Fitting a nanobody to an Asp23/Gls24 family protein

A surface that mixes hydrocarbon with charge sets a binder conflicting tasks: to exclude water from the nonpolar side chains, and to replace the water that the charged ones lose. A largely helical site on an Asp23/Gls24 family envelope stress response protein from Erysipelothrix sp. posed this problem for a nanobody. All structures and outcomes described here were computed predictions, and none was measured in a laboratory.

Target sequence, possibly a single domain: MAHEYFRSEASKLGSVHITYSVIEHIARIGIEEIEGFVVVDGSFRKGINATVEKGLTKIDIDIKVKYGFNADRIARQIQDRVVRDVRQMADVVVEKVNVNVLGFHFE

Starting nanobody: EVQLVESGGGLVQAGGSLRLSCAASGSTSGIIYMRWYRQAPGKQRELVASIANGRTTNYVDSVKGRFTISRDNAENTLYLQMNSLKPEDTAVYYCWDFVLGYDAYEYWGQGTQVTVSS

Folding the sequences together gives this model.
């Protein structure tokens, strides 16, 4: 029995975007429970972007940190939560979560 | 598709208790996260409590120790036990489900009013 159930046939199935969209959605709903930041969504670039290549998932998350919160601590909480949630819900191993702090947010 | 119906809201004096229910119907087998949100007049909707399918719970700090989220998997019903209620808890409370199927879906209830008088 192969170690991976999702072989190269996934590349024949058409839109990988639908799979990425589910992973991005899982990440978004999970990190909403963490206080201290906002996800930065643009018109042409979503604030959460997943790529899957050769079974390796990378997720990039663009944020602004709210006043009074530590960016480093927030980033680690986001990373831990995303890895856990994506593994538990979608059975996908996330190899890298990049948290890009674009600035600070005042409410 | 999932439909959510909240109940159990009402008027209560400060220090009192209420239990909210959210009954889920339809294609409920894919429900993996459930949450209670609330929205007070003139404020943004805020998360109150969440429960994952593995029964991990989380609470906003302002309700910790006073509110308890739970679910009955056999009845597909989400509960929020609210004790030691304060006027600040006055809001419309919404049930929310996150469902994995062909895609990922979020469903909202219509809300139930909770009013806490001083």
């Amino acid at each position: 029995m192969a170690h991976e159930y999702f072989r190269s046939e996934a590349s024949k199935l058409g839109s990988v975007h639908i799979t990425y969209s589910v992973i991005e959605h899982i990440a978004r709903i999970g990190i909403e429970e963490i206080e201290g930041f906002v996800v930065v969504d643009g018109s042409f670039r979503k604030g959460i972007n997943a790529t899957v290549e050769k079974g390796l998932t990378k997720i990039d998350i663009d944020i602004k940190v709210k006043y009074g919160f530590n960016a480093d601590r927030i980033a680690r909480q986001i990373q831990d939560r995303v890895v856990r949630d994506v593994r538990q819900m979608a059975d996908v191993v996330v190899e890298k979560v990049n948290v890009n702090v674009l600035g600070f947010h005042f409410e | 598709e999932v439909q959510l119906v909240e109940s159990g809201g009402g008027l209560v004096q400060a220090g009192g208790s209420l239990r909210l229910s959210c009954a889920a119907s339809g294609s409920t087998s894919g429900i993996i996260y459930m949450r209670w949100y609330r929205q007070a007049p003139g404020k943004q909707r805020e998360l109150v409590a969440s429960i994952a399918n593995g029964r991990t719970t989380n609470y906003v700090d302002s309700v910790k120790g006073r509110f308890t989220i739970s679910r009955d998997n056999a009845e597909n019903t989400l509960y929020l036990q609210m004790n030691s209620l304060k006027p600040e808890d006055t809001a419309v409370y919404y049930c929310w489900d996150f469902v994995l199927g062909y895609d990922a879906y979020e469903y909202w209830g219509q809300g139930t009013q909770v009013t806490v008088s001083s």

Numbering ran sequentially along each chain, without an antibody scheme. Each round altered the template, meaning the best design up to that point, and was compared with it.

1. L100F and D103F altered CDR3, where Leu100 lay against target Ile26 and Met89, and Asp103 grazed target Val22. The calculation strongly disfavored the pair, and the starting design remained the template. No reliable binding geometry emerged. The added rings may have been too bulky, but their effects could not be separated.

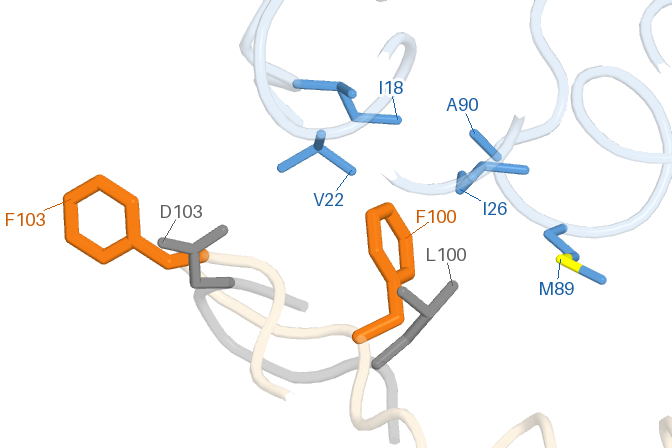
L100F and D103F near target Val22, Ile26 and Met89, with old side chains gray, new ones orange and target residues blue. Only one of the repeated predictions is pictured each time, with dashes for its possible hydrogen bonds; the discussion ignores those that don't recur across predictions.

2. M34Q replaced a CDR1 methionine with no lasting target contact, and N58S a CDR2 asparagine that only brushed target Glu33. Predicted binding was stronger, and both substitutions entered the template. Ser58 hydrogen-bonded to Glu33, while Gln34 made no steady contact. Binder Arg35 now rested on target Ile29, though close to the like-charged Arg81, and binder Tyr37 met target Glu32. The interface may have settled differently, but neither substitution could be credited alone.

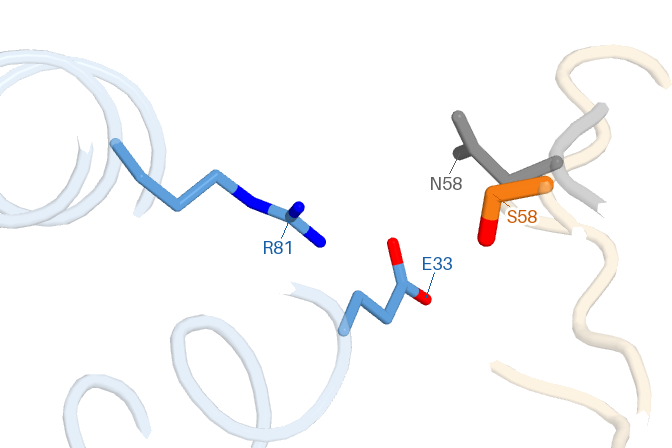
N58S with target Glu33 and Arg81.

3. F98Y added a hydroxyl to a CDR3 ring lying on target His25 and Ile29, while Y102F removed one from a CDR3 residue without steady contact. Predicted binding was much weaker, with no dependable placement of the nanobody. Burying an unpaired hydroxyl at position 98 was one possible cost, although Y102F could also have been responsible.

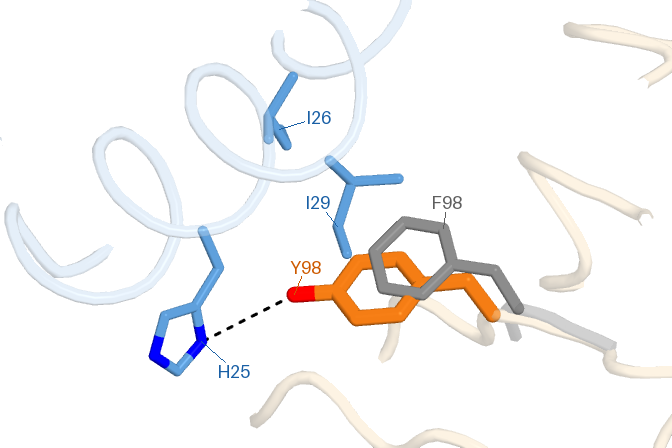
F98Y beside target His25, Ile26 and Ile29.

4. A52L enlarged a CDR2 alanine that had no persistent contact with the target. The calculation favored it, and it was carried forward. Leu52 reached target Gln88 and Met89, and binder Phe98 also gained contact with Met89. Binder Tyr33 exchanged its hydrogen bond to target Asp85 for one to Glu33, the backbone of binder Ala104 bonded to target His25, and binder Tyr37 let go of target Glu32. Better cover of the methionine plausibly helped, though the surrounding shifts may have mattered too.

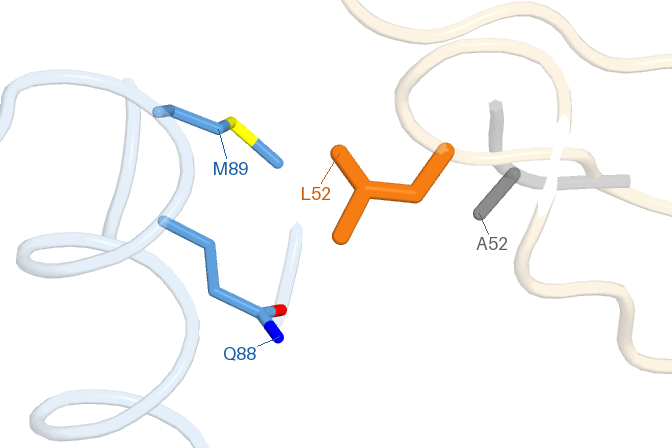
A52L with target Gln88 and Met89.

5. Y33R replaced a CDR1 tyrosine that covered target Ile29 and Met89 and hydrogen-bonded to target Glu33 and Arg81. Predicted binding was weaker, so tyrosine stayed. Arg33 formed salt bridges with target Glu33 and Asp85, but approached the positive Arg84 and gave up the nonpolar packing. The new ion pairs apparently did not repay the loss of a side chain that served both kinds of surface.

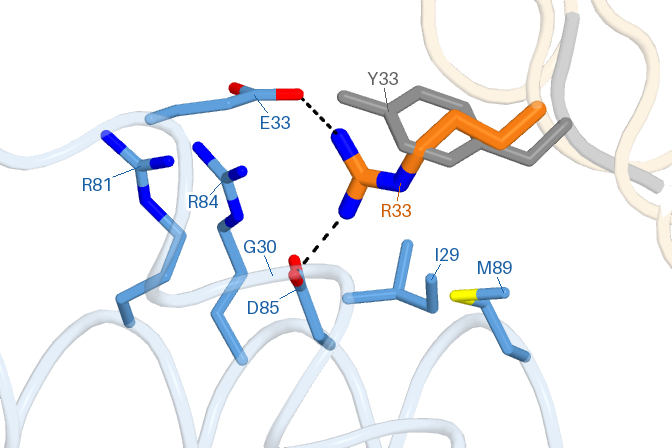
Y33R among target Ile29, Glu33, Arg81, Arg84, Asp85 and Met89.

6. L100F was made alone, at a CDR3 leucine then resting on target Met89. It was strongly disfavored by the calculation. Phe100 touched target Ile18, Val22, Met89 and Ala90, so the wider contact did not explain the result. The rigid ring may have fitted less comfortably than leucine, and this substitution might have been enough to account for round 1.

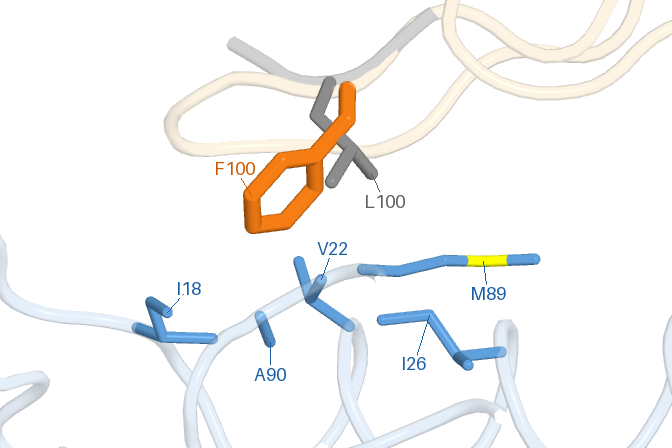
L100F among target Ile18, Val22, Ile26, Met89 and Ala90.

7. Y33F removed the hydroxyl that bonded to target Glu33 and Arg81. A104N accompanied it in CDR3, where alanine touched target Val22 and His25 and bonded to His25 through its backbone. Predicted binding became far weaker. Phe33 still covered target Ile29 and Met89 but lost the hydrogen bonds, and Asn104 held no steady contact. Either loss could have been costly.

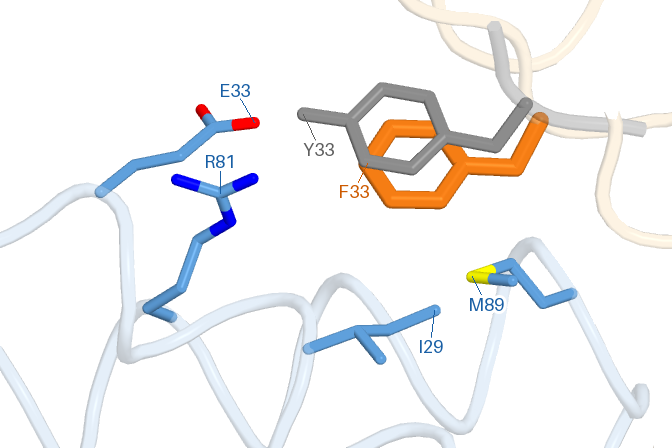
Y33F with target Ile29, Glu33, Arg81 and Met89.

8. Y33N and A104Q placed amides at the same positions, replacing the tyrosine on target Ile29, Glu33, Arg81 and Met89 and the alanine on target Val22 and His25. The calculation strongly disfavored them and found no convincing complex. Asparagine was probably too short and polar to stand in for tyrosine, though glutamine may also have crowded the alanine's site.

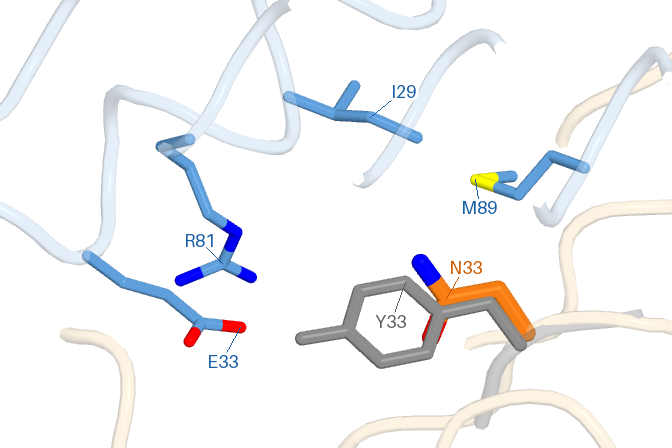
Y33N with target Ile29, Glu33, Arg81 and Met89.

9. L52Q replaced the CDR2 leucine on target Gln88 and Met89, and F98W enlarged the CDR3 ring spanning target His25, Ile26, Ile29 and Met89. The pair was favored by the calculation and joined the template. Trp98 kept that packing and added a hydrogen bond to His25, whereas Gln52 only skimmed target Arg81 and Met89. Binder Tyr37 and Leu47 closed on target Glu32, while the bonds from binder Tyr33 to target Glu33 and binder Ala104 to target His25 disappeared. The indole, a broad ring with a hydrogen-bond donor, offered a likely explanation, but was not tested alone.

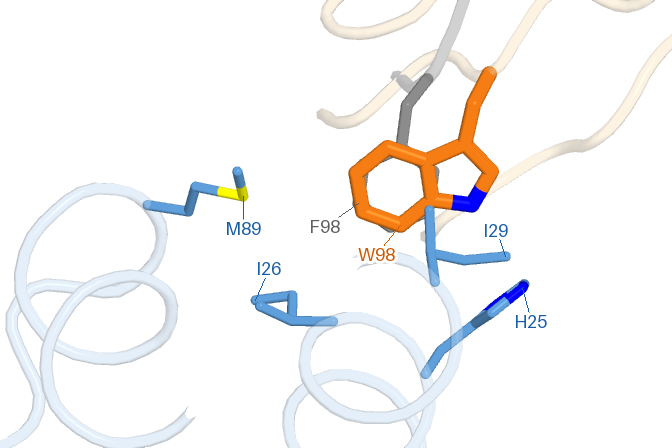
F98W against target His25, Ile26, Ile29 and Met89.

10. R35L removed the CDR1 arginine that formed salt bridges with target Glu32 and Glu33 and bonded to the backbone of target Ile29. Y102K changed a CDR3 residue that grazed target Val22. Predicted binding was much weaker, and the nanobody found no settled position. Leucine could neither balance the glutamates nor donate a side-chain hydrogen bond, making it the likelier cause.

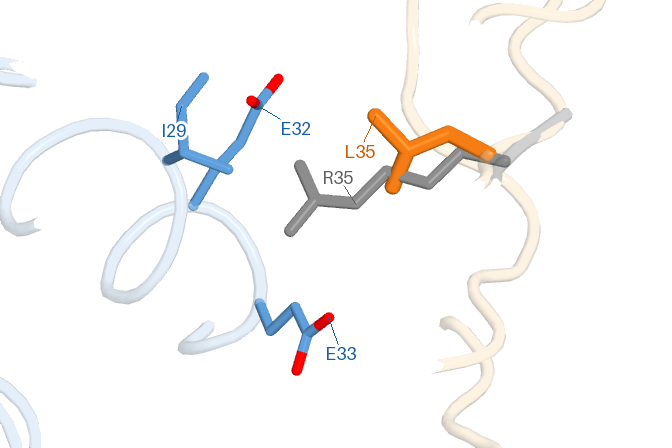
R35L overlaid on the template's pose, with target Ile29, Glu32 and Glu33.

11. Q52Y and D103G changed residues with only glancing contacts, the first with target Arg81 and Met89, the second with target Val22. The calculation disfavored the combination. Tyr52 lay against Met89, Gly103 still grazed Val22, and binder Ser58 bonded to target Glu33. These contacts gave no clear reason for the decline, although glycine may have loosened CDR3.

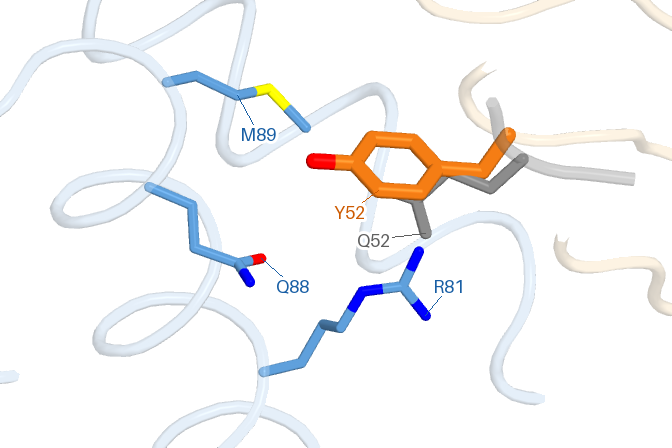
Q52Y near target Arg81, Gln88 and Met89.

12. W98S removed the indole from target His25, Ile26, Ile29 and Met89, while L100M replaced the nearby leucine on Ile26 and Met89. Far weaker binding was predicted, without a credible docked arrangement. Serine presumably left much of the nonpolar patch uncovered, and the methionine's own effect remained unknown.

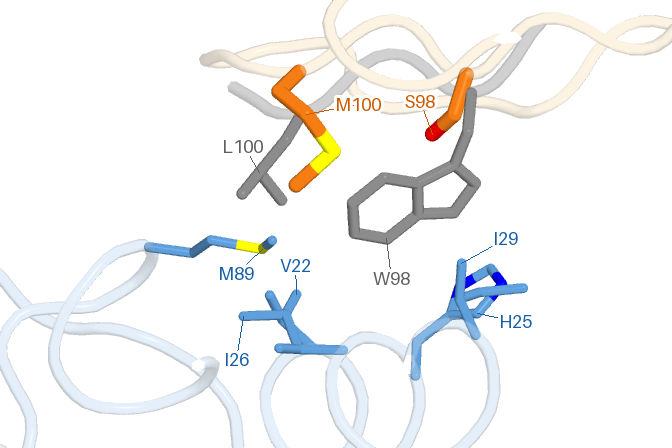
W98S and L100M overlaid on the template's pose, with target Val22, His25, Ile26, Ile29 and Met89.

13. S58N restored asparagine where serine now only brushed target Glu33, and E106D shortened a CDR3 glutamate that lay against target His25 and hydrogen-bonded to it. The pair was heavily disfavored by the calculation. Asn58 bonded to Glu33, but Asp106 lost steady contact. Binder Trp98 also lost its bond to His25, and binder Tyr37 and Leu47 no longer pressed on target Glu32. The shorter acid probably could not reach the histidine well.

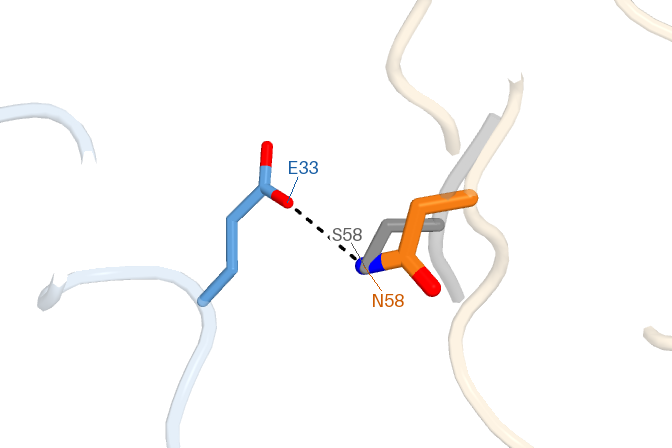
S58N beside target Glu33.

14. S50D replaced a CDR2 serine hydrogen-bonded to target Glu33, and Y102F altered the tyrosine skimming target Val22. Predicted binding was much weaker, and no trustworthy complex resulted. Aspartate would have set a negative charge against the glutamate, a plausible cause. However, Y102F had also been present in round 3 and could not be excluded.

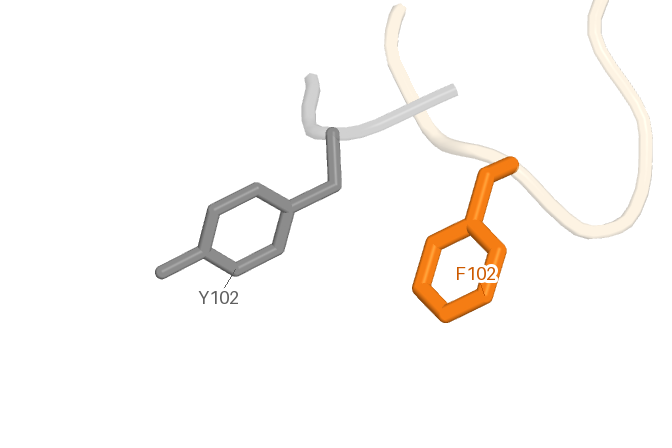
Y102F overlaid on the template's pose, with no target residue near enough to be drawn.

15. W98F and E106D changed residues that both hydrogen-bonded to target His25, with the tryptophan also covering target Ile26, Ile29 and Met89. The calculation disfavored this variant. Phe98 retained packing only on His25 and Ile29, and Asp106 scarcely reached the histidine. Losing these bonds and part of the nonpolar cover probably explained the result, in unknown proportions.

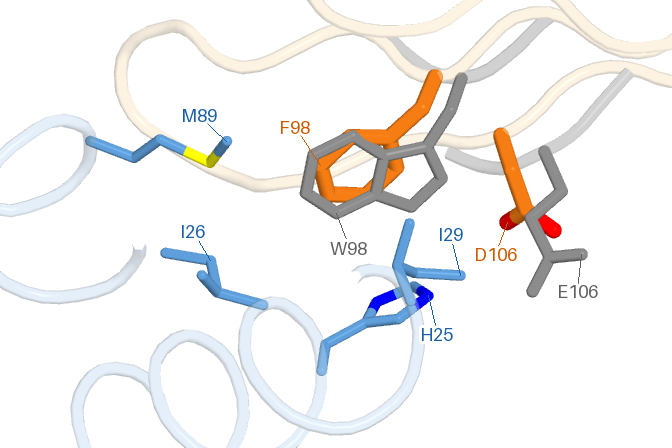
W98F and E106D with target His25, Ile26, Ile29 and Met89.

16. L100I rebranched the leucine on target Ile26 and Met89, while A104F enlarged the alanine on target His25. Predicted binding was weaker. Both new residues kept those partners, but binder Trp98 and Glu106 lost their hydrogen bonds to His25, and Trp98 left Met89. The altered shapes seemed to have disturbed their CDR3 neighbors.

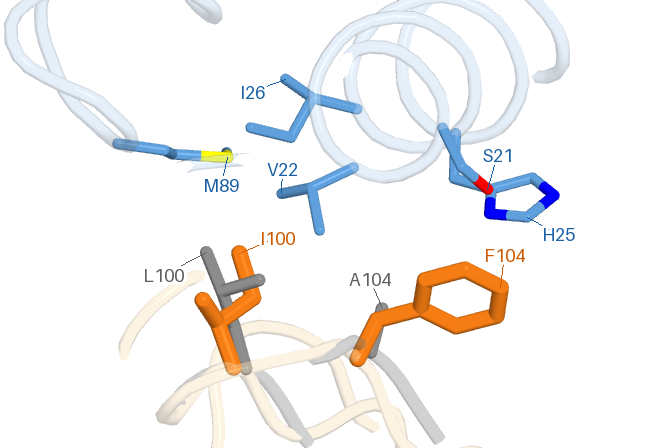
L100I and A104F near target Val22, His25, Ile26 and Met89.

17. R35P replaced the arginine that held target Glu32, Glu33 and the Ile29 backbone, and S58K replaced the serine at the edge of Glu33. The calculation strongly disfavored them, yielding no well-defined binding mode. Proline removed the charge and may have distorted the binder's strand, and a lysine elsewhere apparently could not compensate.

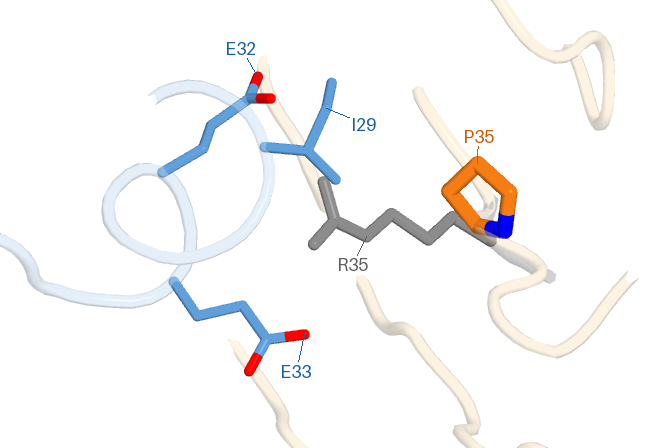
R35P overlaid on the template's pose, with target Ile29, Glu32 and Glu33.

18. I32W enlarged a CDR1 isoleucine resting on target Met89, and R35H replaced the arginine paired with target Glu32 and Glu33. Predicted binding was far weaker, with no reliable orientation. Histidine, shorter and mostly neutral, was probably a poor partner for the glutamates, though the tryptophan's bulk may have contributed.

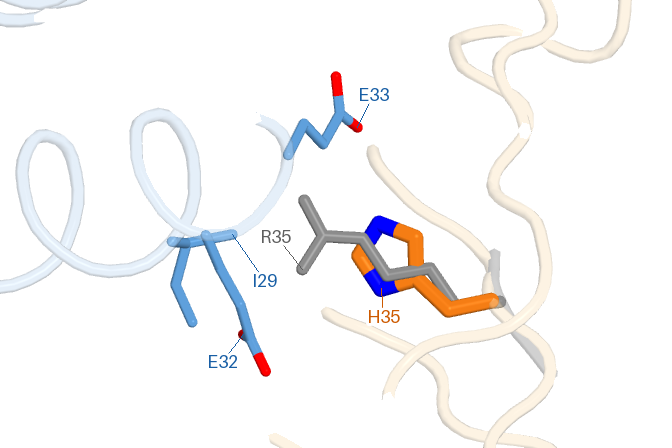
R35H overlaid on the template's pose, with target Ile29, Glu32 and Glu33.

The best design was the template from round 9, which differed from the start by M34Q, A52Q, N58S and F98W. Its predicted binding was far stronger than that of the starting nanobody, and its interface was modelled with confidence.

Final nanobody: EVQLVESGGGLVQAGGSLRLSCAASGSTSGIIYQRWYRQAPGKQRELVASIQNGRTTSYVDSVKGRFTISRDNAENTLYLQMNSLKPEDTAVYYCWDWVLGYDAYEYWGQGTQVTVSS

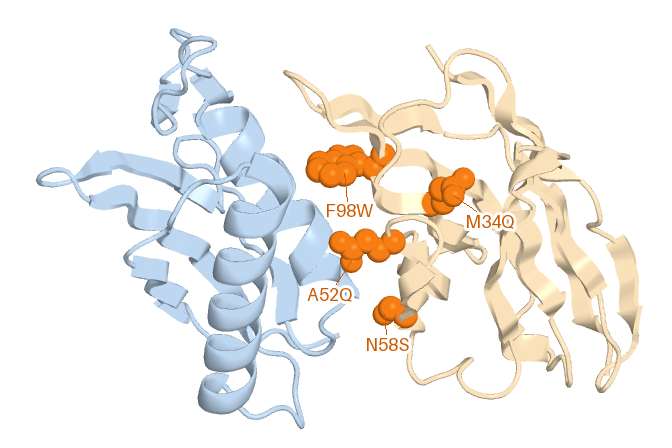
The final complex, with the target pale blue, the binder pale orange and side chains that differ from the start as orange spheres.

The predictions favored close-fitting cover of the target's Ile26, Ile29 and Met89, shared among binder Ile32, Tyr33, Trp96, Trp98 and Leu100. Rings that could also hydrogen-bond suited the borders of this patch, with binder Tyr33 reaching target Arg81 and binder Trp98 reaching target His25. That histidine also appeared best served by a full-length glutamate at binder position 106 and a small alanine at 104. At the target's Glu32 and Glu33, the calculation favored binder Arg35, supported by the hydroxyls of Tyr37 and Ser50 and the packing of Leu47.

The predictions argued most directly against phenylalanine at binder position 100 and arginine at 33, each tested alone. Evidence from paired substitutions also discouraged replacing Arg35, shrinking Trp98 or Glu106, removing the Tyr33 hydroxyl, enlarging Ala104 or placing an acid at position 50. Added contacts were not sufficient in themselves: the favored designs covered the nonpolar surface while keeping partners for the polar groups around it.